Substitutions in an antibody Fv directed at human plastin-3

The target was a calponin-homology domain of human plastin-3, an actin-bundling protein: LSPEELLLRWANFHLENSGWQKINNFSADIKDSKAYFHLLNQIAPKGQKEGEPRIDINMSGFNETDDLKRAESMLQQADKLGCRQFVTPADVVSGNPKLNLAFVANLFNKYP

The starting binder was an antibody Fv made of a VH and a VL chain: VH: QVQLVQSGAEVKKPGASVKVSCKASGYTFTFFFLNWMRQAPGQGLEWMGWILPIDSGTTYADKFQGRVTFTLDTSISTAYMELSRLRSDDTAVYYCARLLEGSTDPAYWGQGTLVTVSS VL: DVVMTQSPLSLPVTLGQPASISCRSSQSLRDGGGINRLHWYLQKPGQSPQLLIYLASNRASGVPDRFSGSGSGTDFTLKISRVEAEDVGVYYCMQDFGLLDTFGQGTKLEIK

Modelled complex:
């Protein structure tokens, strides 16, 4: 399996558990940041195991109507996880395939 | 200052393998894709693929799929390209490079490594 | 894979005269943010390639203003307003739109 195929399977596992729709790529399908909000919320530590921190993802930015502002809000939540790397809000909205792949790869590396 | 320093020239026989190293300095190794290219004598540049150090993920150009492997040693900020089952038409200068990925970063290339495959 | 086609492949030019190099891609290189992911490299004799123009029209640091890039989508042009002896070498267009990069065949510029 390619790195993209592996990461898509992982992301879609979480998206399906969250009740969100599956994605087919880390370019066009993530430009509105909505899948990313769900992914972050799913992978964030919940404080349920011994020594596990609780990191709450604020979903209020999900409803922002401006795509760049929504992406910025999403990346502020990724920052809570230590995962604000590789992409700017513009890179998310443009669907830059390499940088969005790297963003997701980093999420998986830290929160498998 | 960003620098990519490659291992020295190699002479190999057909059927052998070669492993070229690329040592990076001057930047955070895990935050950038590292690309491999080659250039046969008198020919154009040919992209071979990239490795993303954060997760060791790789992508190879179709032509090289099954013969090339990219690996890392992050403790010394070094990438490796191994090409197997060498043929005479694999004779080329091999480059590692940190290419532009976003909107403003400069591109940085290693000095190149000549690999000669001859009987 | 995206195929990049350069024209001409050989370009003899008189010193001080203009030069123009064409690059065509088999698919649009314009991303979701309107950015054309097309770059130009110059490889001088005996050297590693060096970035000349990025994102279709931006000069890399230290590149003289006699070099300019233009174009969008599938058709791109590199122009040199007045060729100097130091401009000798091979010019490559390169795309990084998707996960796979490709180079054009190269255009060898020589002084005649």
């Amino acid at each position: 399996l390619s790195p993209e195929e592996l990461l898509l399977r992982w992301a879609n596992f979480h998206l399906e558990n969250s009740g969100w729709q599956k994605i087919n790529n880390f370019s066009a399908d993530i430009k509105d940041s909505k899948a990313y909000f769900h992914l972050l919320n799913q992978i964030a530590p919940k404080g349920q195991k011994e020594g596990e921190p609780r990191i709450d993802i604020n979903m209020s930015g999900f409803n922002e109507t401006d795509d760049l502002k929504r992406a910025e809000s999403m990346l502020q939540q990724a920052d809570k996880l230590g995962c604000r790397q590789f992409v700017t809000p513009a890179d998310v909205v443009s669907g830059n395939p390499k940088l969005n792949l790297a963003f997701v790869a980093n999420l998986f590396n830290k929160y498998p | 200052q960003v620098q990519l320093v490659q291992s020295g020239a190699e002479v190999k026989k057909p059927g052998a393998s070669v492993k070229v190293s690329c040592k990076a300095s001057g930047y955070t190794f895990t935050f950038f894709f590292l690309n491999w290219m080659r250039q046969a004598p008198g020919q154009g540049l040919e992209w071979m693929g990239w490795i993303l150090p954060i997760d060791s993920g790789t992508t190879y150009a179709d032509k090289f799929q099954g013969r090339v492997t990219f690996t890392l040693d992050t403790s010394i900020s070094t990438a490796y390209m191994e090409l197997s089952r060498l043929r005479s038409d694999d004779t080329a200068v091999y480059y590692c490079a940190r290419l532009l990925e976003g909107s403003t970063d400069p591109a940085y290339w290693g000095q190149g490594t000549l690999v000669t495959v001859s009987s | 894979d995206v195929v990049m086609t350069q024209s001409p492949l050989s370009l003899p030019v008189t010193l001080g005269q203009p030069a123009s190099i064409s690059c065509r891609s088999s698919q649009s290189l314009r991303d979701g943010g309107g950015i054309n992911r097309l770059h130009w490299y110059l490889q001088k004799p005996g050297q590693s390639p060096q970035l000349l123009i990025y994102l279709a029209s931006n000069r890399a640091s230290g590149v003289p203003d006699r070099f300019s890039g233009s174009g969008s989508g599938t058709d791109f042009t590199l122009k040199i307003s007045r060729v100097e002896a130091e401009d000798v070498g091979v010019y490559y267009c390169m795309q990084d739109f998707g996960l796979l990069d490709t180079f054009g065949q190269g255009t060898k510029l020589e002084i005649k």

Numbering is sequential along each chain; binder residues carry VH or VL, and unprefixed residues belong to the target. Nothing was assayed: all structures and effects on binding were predicted by a model.

The site was largely helical. In the starting complex, VH F33, VH W50, VH L52, VH I54 and VH D55 covered the helix face from K98 to N106 and the nearby loop residue F86. VH E101 and VL D101 formed salt bridges with K98, against which VL L99 also rested. Elsewhere, VH F31 met Q85 and VL G32 met S94. Each mutant was made from, and compared with, the best design so far, called the incumbent.

1. VH F31Q replaced a CDR-H1 phenylalanine that lay against Q85. When it was introduced, predicted binding held about steady, and the incumbent was kept. The glutamine only grazed Q85 and F86. VH E101 lost its contacts with N96 and L99, while VL G32 gained a backbone hydrogen bond to K31, so losses and gains may have cancelled.

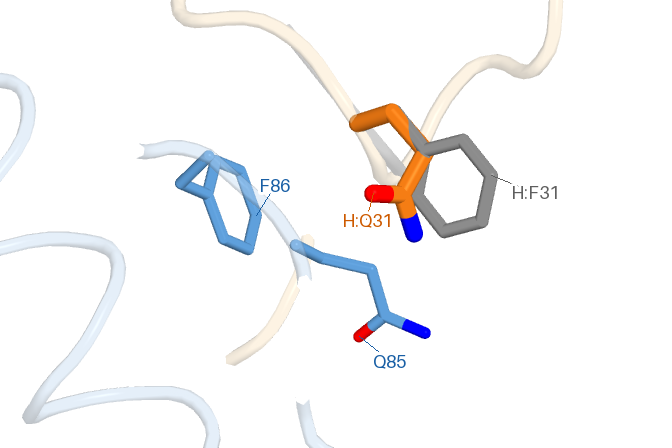
VH F31Q is shown beside Q85 and F86, with the old side chain gray, the new one orange and target residues blue. Here and below, any dashes link polar atoms that lie close in one sampled model; the description keeps to bonds found in a majority of the models.

2. VL D31L/G32A/R37Y altered CDR-L1, where the aspartate brushed S94, the glycine shared a backbone-to-backbone hydrogen bond with S94, and the arginine just reached N96. This mutant was predicted to be less able to bind. The leucine packed against S94, and the tyrosine lay on S94 and N96, hydrogen bonding to D91 and S94. However, the backbone bond disappeared and the pose shifted, costing CDR-H2 contacts with F86, L101 and A105. These losses probably outweighed the local gains.

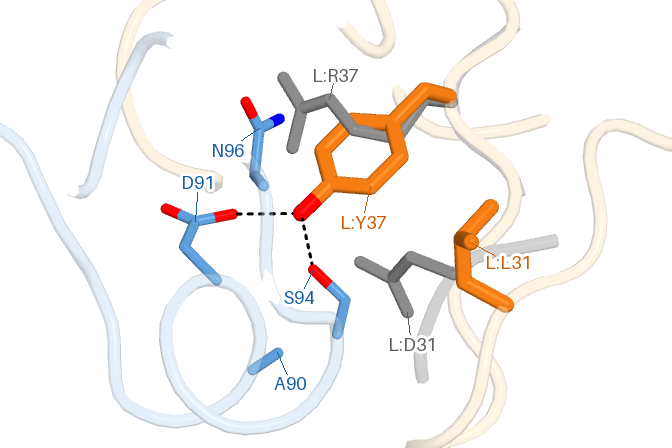
VL R37Y and VL D31L are shown with A90, D91, S94 and N96, the old binder superimposed on the new pose.

3. VL G32A/G33D replaced two glycines, the first bonded to the backbone of S94 and the second only skimming that residue. Engineered into the incumbent, the pair probably loosened modelled binding. The aspartate packed against S94, but the backbone bond was again missing, and VH E101 lost contact with N96 and L99. The lost hydrogen bonds may have mattered, although neither substitution was tested alone.

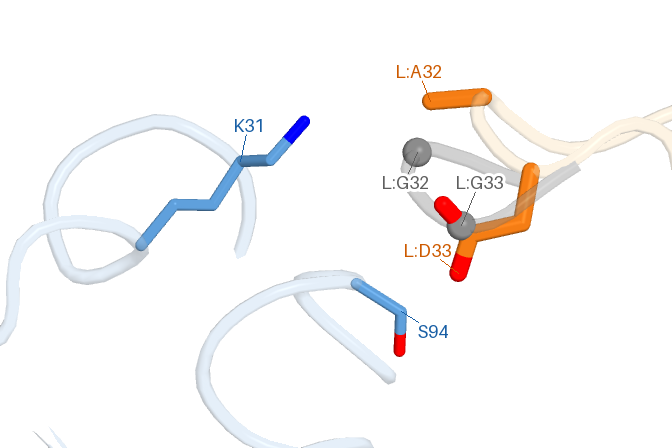
VL G32A/G33D is shown with K31 and S94.

4. VH L52M/E101S changed a CDR-H2 leucine that rested on F86 and A102, and a CDR-H3 glutamate that paired with K98, touched L99 and made a backbone hydrogen bond to N96. Introducing both gave far looser predicted binding. The Fv could not be placed reliably on the target. Removing a salt bridge or disturbing the hydrophobic fit could each have been responsible.

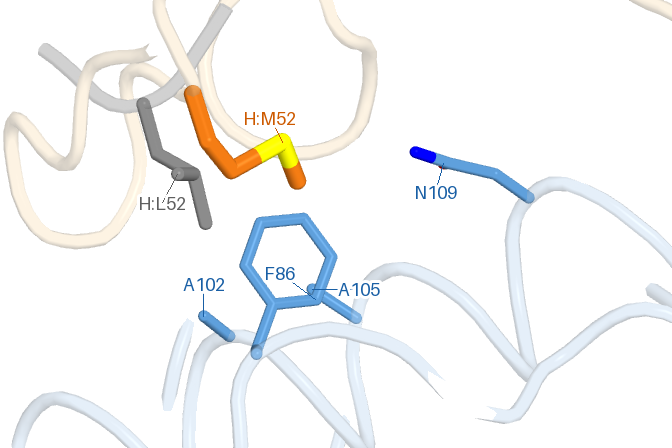
VH L52M is shown with F86, A102, A105 and N109.

5. VH F33D replaced a CDR-H1 ring that lay across K98 and A102. The substitution was predicted to leave the Fv far less able to bind, and no dependable pose emerged. Aspartate might seem a natural partner for lysine, but much of a lysine side chain is hydrocarbon. The ring probably covered nonpolar surface, where a short, charged group would be costly to bury.

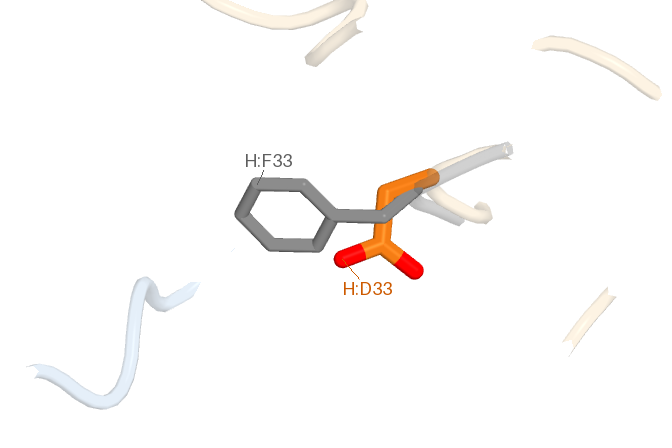
VH F33D is shown with the old binder superimposed on the new pose.

6. VH T58A shortened a CDR-H2 threonine in marginal contact with P3. Built into the incumbent, it slightly tightened computed binding and was carried forward. The alanine was just as marginal to P3, so the contacts did not explain the gain.

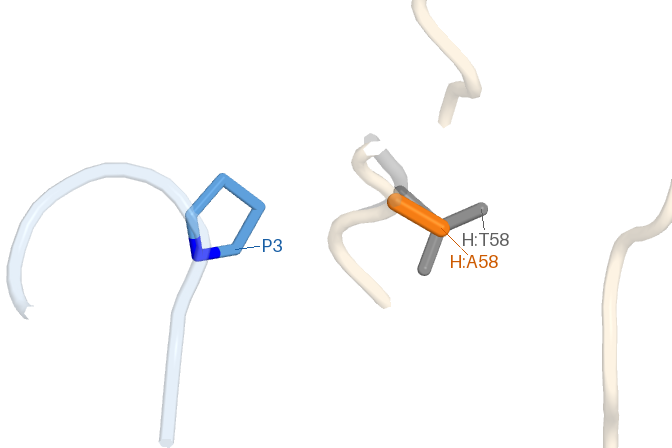
VH T58A is shown beside P3.

7. VH F31L/T59Y replaced the phenylalanine on Q85 and a CDR-H2 threonine that grazed P3. With both introduced, predicted binding was slightly tighter, and this mutant became the incumbent. The leucine kept the Q85 contact and the tyrosine packed against P3, although VH E101 lost its contacts with N96 and L99. Aromatic rings often sit well on proline, but the gain could not be assigned to either substitution.

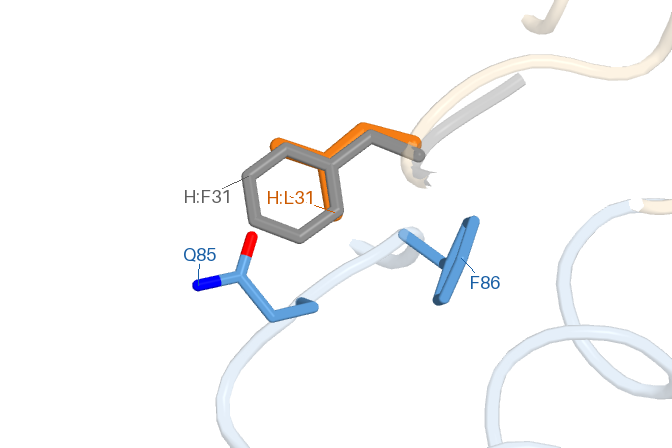
VH F31L is shown with Q85 and F86.

8. VH L52I exchanged the leucine on F86 and A102 for its isomer. This mutant was expected to be far less able to bind. The isoleucine contacted L101 instead, VH W50 moved from L101 to K98, and VH D55 lost A105. Isoleucine branches closer to the backbone than leucine, and that difference in shape probably upset the neighbouring side chains despite the similar hydrophobicity.

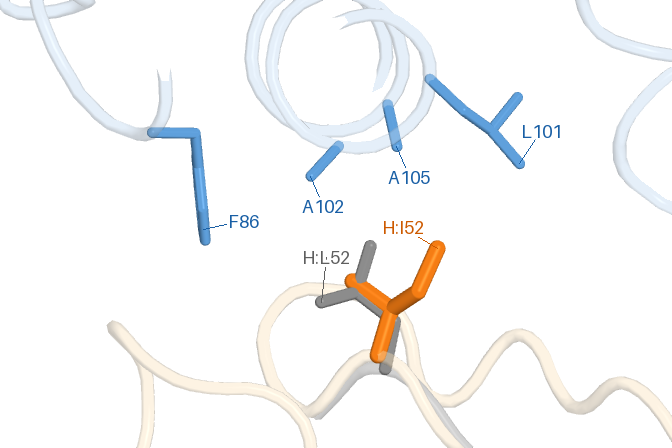
VH L52I is shown with F86, L101, A102 and A105.

9. VH L31T/W50V/A58G made three side chains smaller: the leucine on Q85, the CDR-H2 tryptophan on L101 and the alanine near P3. Engineered into the incumbent, these substitutions greatly loosened predicted binding. No trustworthy pose remained. Loss of the broad indole ring, whose surface valine cannot match, was a plausible cause, but it was not isolated.

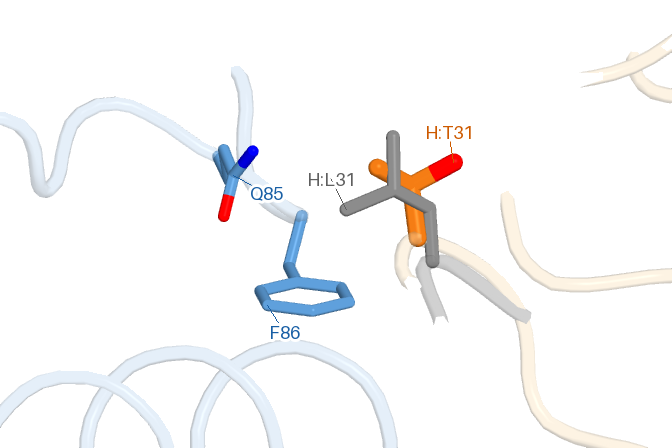
VH L31T is shown with Q85 and F86.

10. VH L31Q/VL G33L replaced the leucine on Q85 and the glycine that skimmed S94. Their introduction gave looser predicted binding. The glutamine made only glancing contact with Q85 and F86, while the new leucine packed against A90 and S94. Contacts also formed from VH W50 to P3, VH I54 to N109 and VL D31 to S94. Weaker packing on Q85 may have contributed, but the same glutamine was tolerated in mutant 1, so the cause remained unclear.

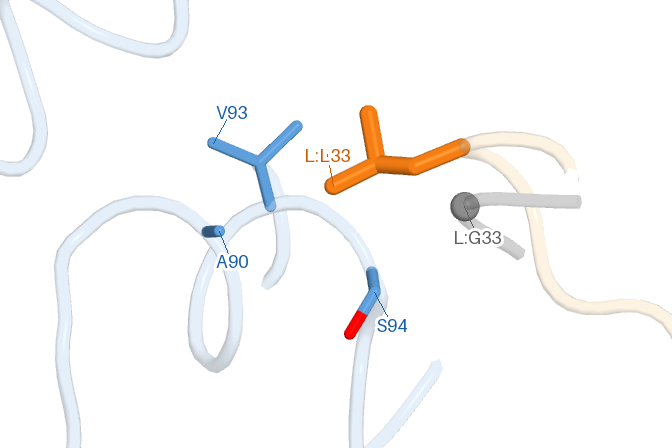
VL G33L is shown with A90, V93 and S94.

11. VL L99I altered a CDR-L3 leucine seated among E4, P97 and K98. The substitution was predicted to leave the Fv far less able to bind. Of those partners, the isoleucine retained only P97. The pose shifted, taking VH L31 off Q85, VH W50 off L101 and VH I54 off F86, although each found another contact. The shape of this leucine apparently helped to set the orientation of the whole Fv.

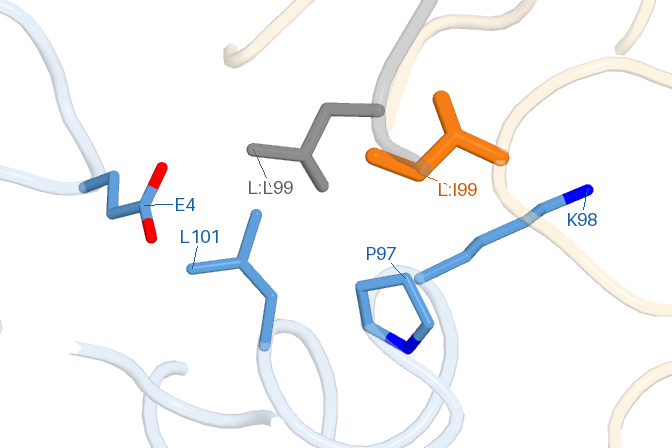
VL L99I is shown with E4, P97, K98 and L101.

12. VH L31Q/VH D55I/VL G33L repeated the substitutions of mutant 10, beside Q85 and S94, and also replaced the CDR-H2 aspartate resting on A105. Built into the incumbent, the set roughly preserved modelled binding and was not adopted. The isoleucine stayed on A105, VH E101 regained its bond to N96, and VH L52 lost F86. Only VH D55I distinguished this mutant from the poorer mutant 10, suggesting that a nonpolar side chain suited the methyl group of A105 better than a carboxylate did.

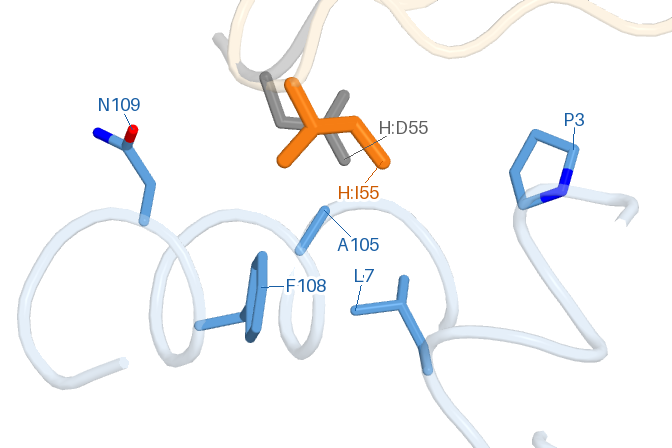
VH D55I is shown with P3, L7, A105, F108 and N109.

13. VH W50P/L52M replaced the tryptophan on L101 and the leucine on F86 and A102. When both were introduced, predicted binding was far looser, and the complex had no reliable arrangement. Proline removes both the ring and a backbone hydrogen-bond donor, and may have distorted the base of CDR-H2. The methionine, also present in mutant 4, could have contributed as well.

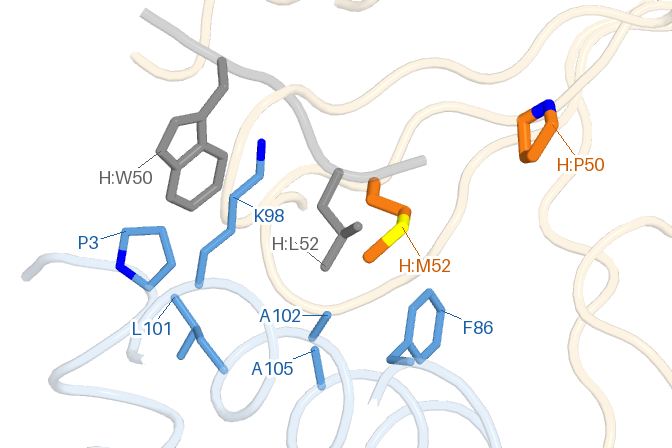
VH W50P/L52M is shown with P3, F86, K98, L101, A102 and A105.

14. VH D55I/VH Y59T/VL G33L changed the aspartate on A105, the tyrosine on P3 and the glycine near S94. This mutant was predicted to be slightly better able to bind, and it became the incumbent. The isoleucine lay on A105 and the leucine on A90 and S94. The restored threonine scarcely reached P3, but VH W50 now packed there. VH I54 gained N109 and VH E101 recovered its bond to N96, whereas VH L31 eased off Q85 and VH L52 off F86. Added nonpolar packing probably tipped the balance, in keeping with mutant 12.

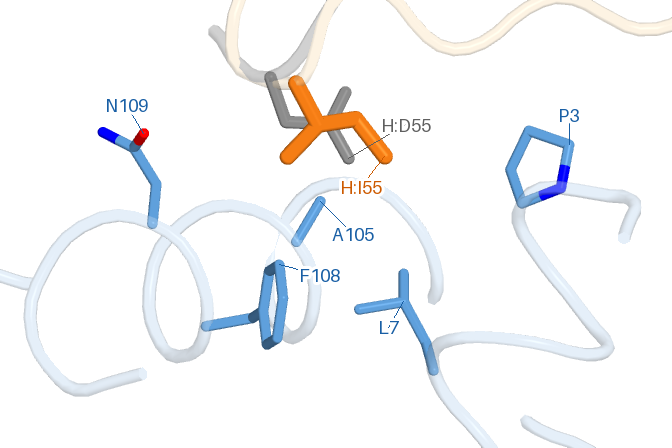
VH D55I is shown among P3, L7, A105, F108 and N109.

15. VH L31F/VL G32Y replaced the leucine that now only grazed Q85 and F86, and the glycine bonded to the backbone of S94. Engineered into the incumbent, the pair tightened predicted binding and was kept. The phenylalanine restored packing on Q85. The tyrosine spread over A28, K31 and S94 while retaining the backbone bond, which therefore did not require glycine. VL L33 also reached V93, although VH E101 lost its bond to N96. The wider contact with the target's loops probably helped, but the two substitutions were not separated.

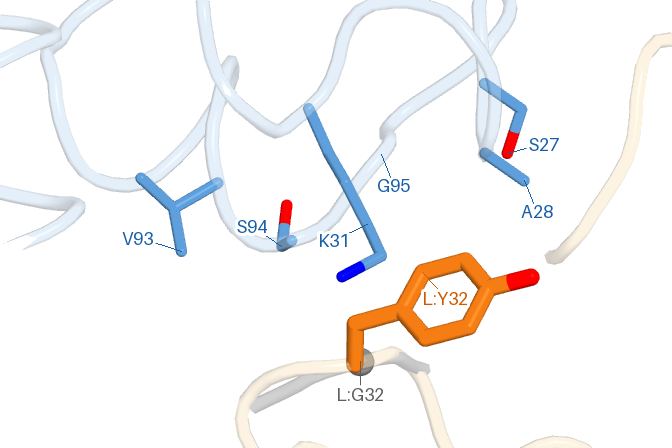
VL G32Y is shown with S27, A28, K31, V93, S94 and G95.

Mutant 15 was the best design overall and was predicted to bind far better than the start. It differed from the start by VH D55I/T58A and VL G32Y/G33L, and had this sequence: VH: QVQLVQSGAEVKKPGASVKVSCKASGYTFTFFFLNWMRQAPGQGLEWMGWILPIISGATYADKFQGRVTFTLDTSISTAYMELSRLRSDDTAVYYCARLLEGSTDPAYWGQGTLVTVSS VL: DVVMTQSPLSLPVTLGQPASISCRSSQSLRDYLGINRLHWYLQKPGQSPQLLIYLASNRASGVPDRFSGSGSGTDFTLKISRVEAEDVGVYYCMQDFGLLDTFGQGTKLEIK

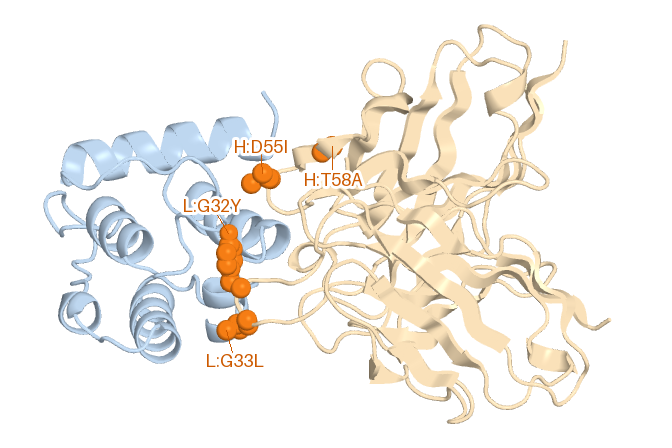
The final complex is shown with the target pale blue, the binder pale orange and the side chains that differ from the start as orange spheres.

The predictions favored a closely fitted hydrophobic surface over the target's helices: an aromatic ring at VH 33 for K98 and A102, probably tryptophan at VH 50 for L101 and P3, and leucine at both VH 52 and VL 99. VH I54 and the salt bridge from VL D101 to K98 also carried the final interface, although neither binder residue was varied. Around this core, the favored combination had isoleucine at VH 55 on A105, phenylalanine at the more tolerant VH 31 on Q85, and alanine at VH 58. It also had tyrosine at VL 32 and leucine at VL 33, which packed around S94 with the backbone hydrogen bond intact. The predictions disfavored aspartate at VH 33, isoleucine in place of either core leucine, and combinations that removed VH W50, VH E101 or the backbone bond to S94.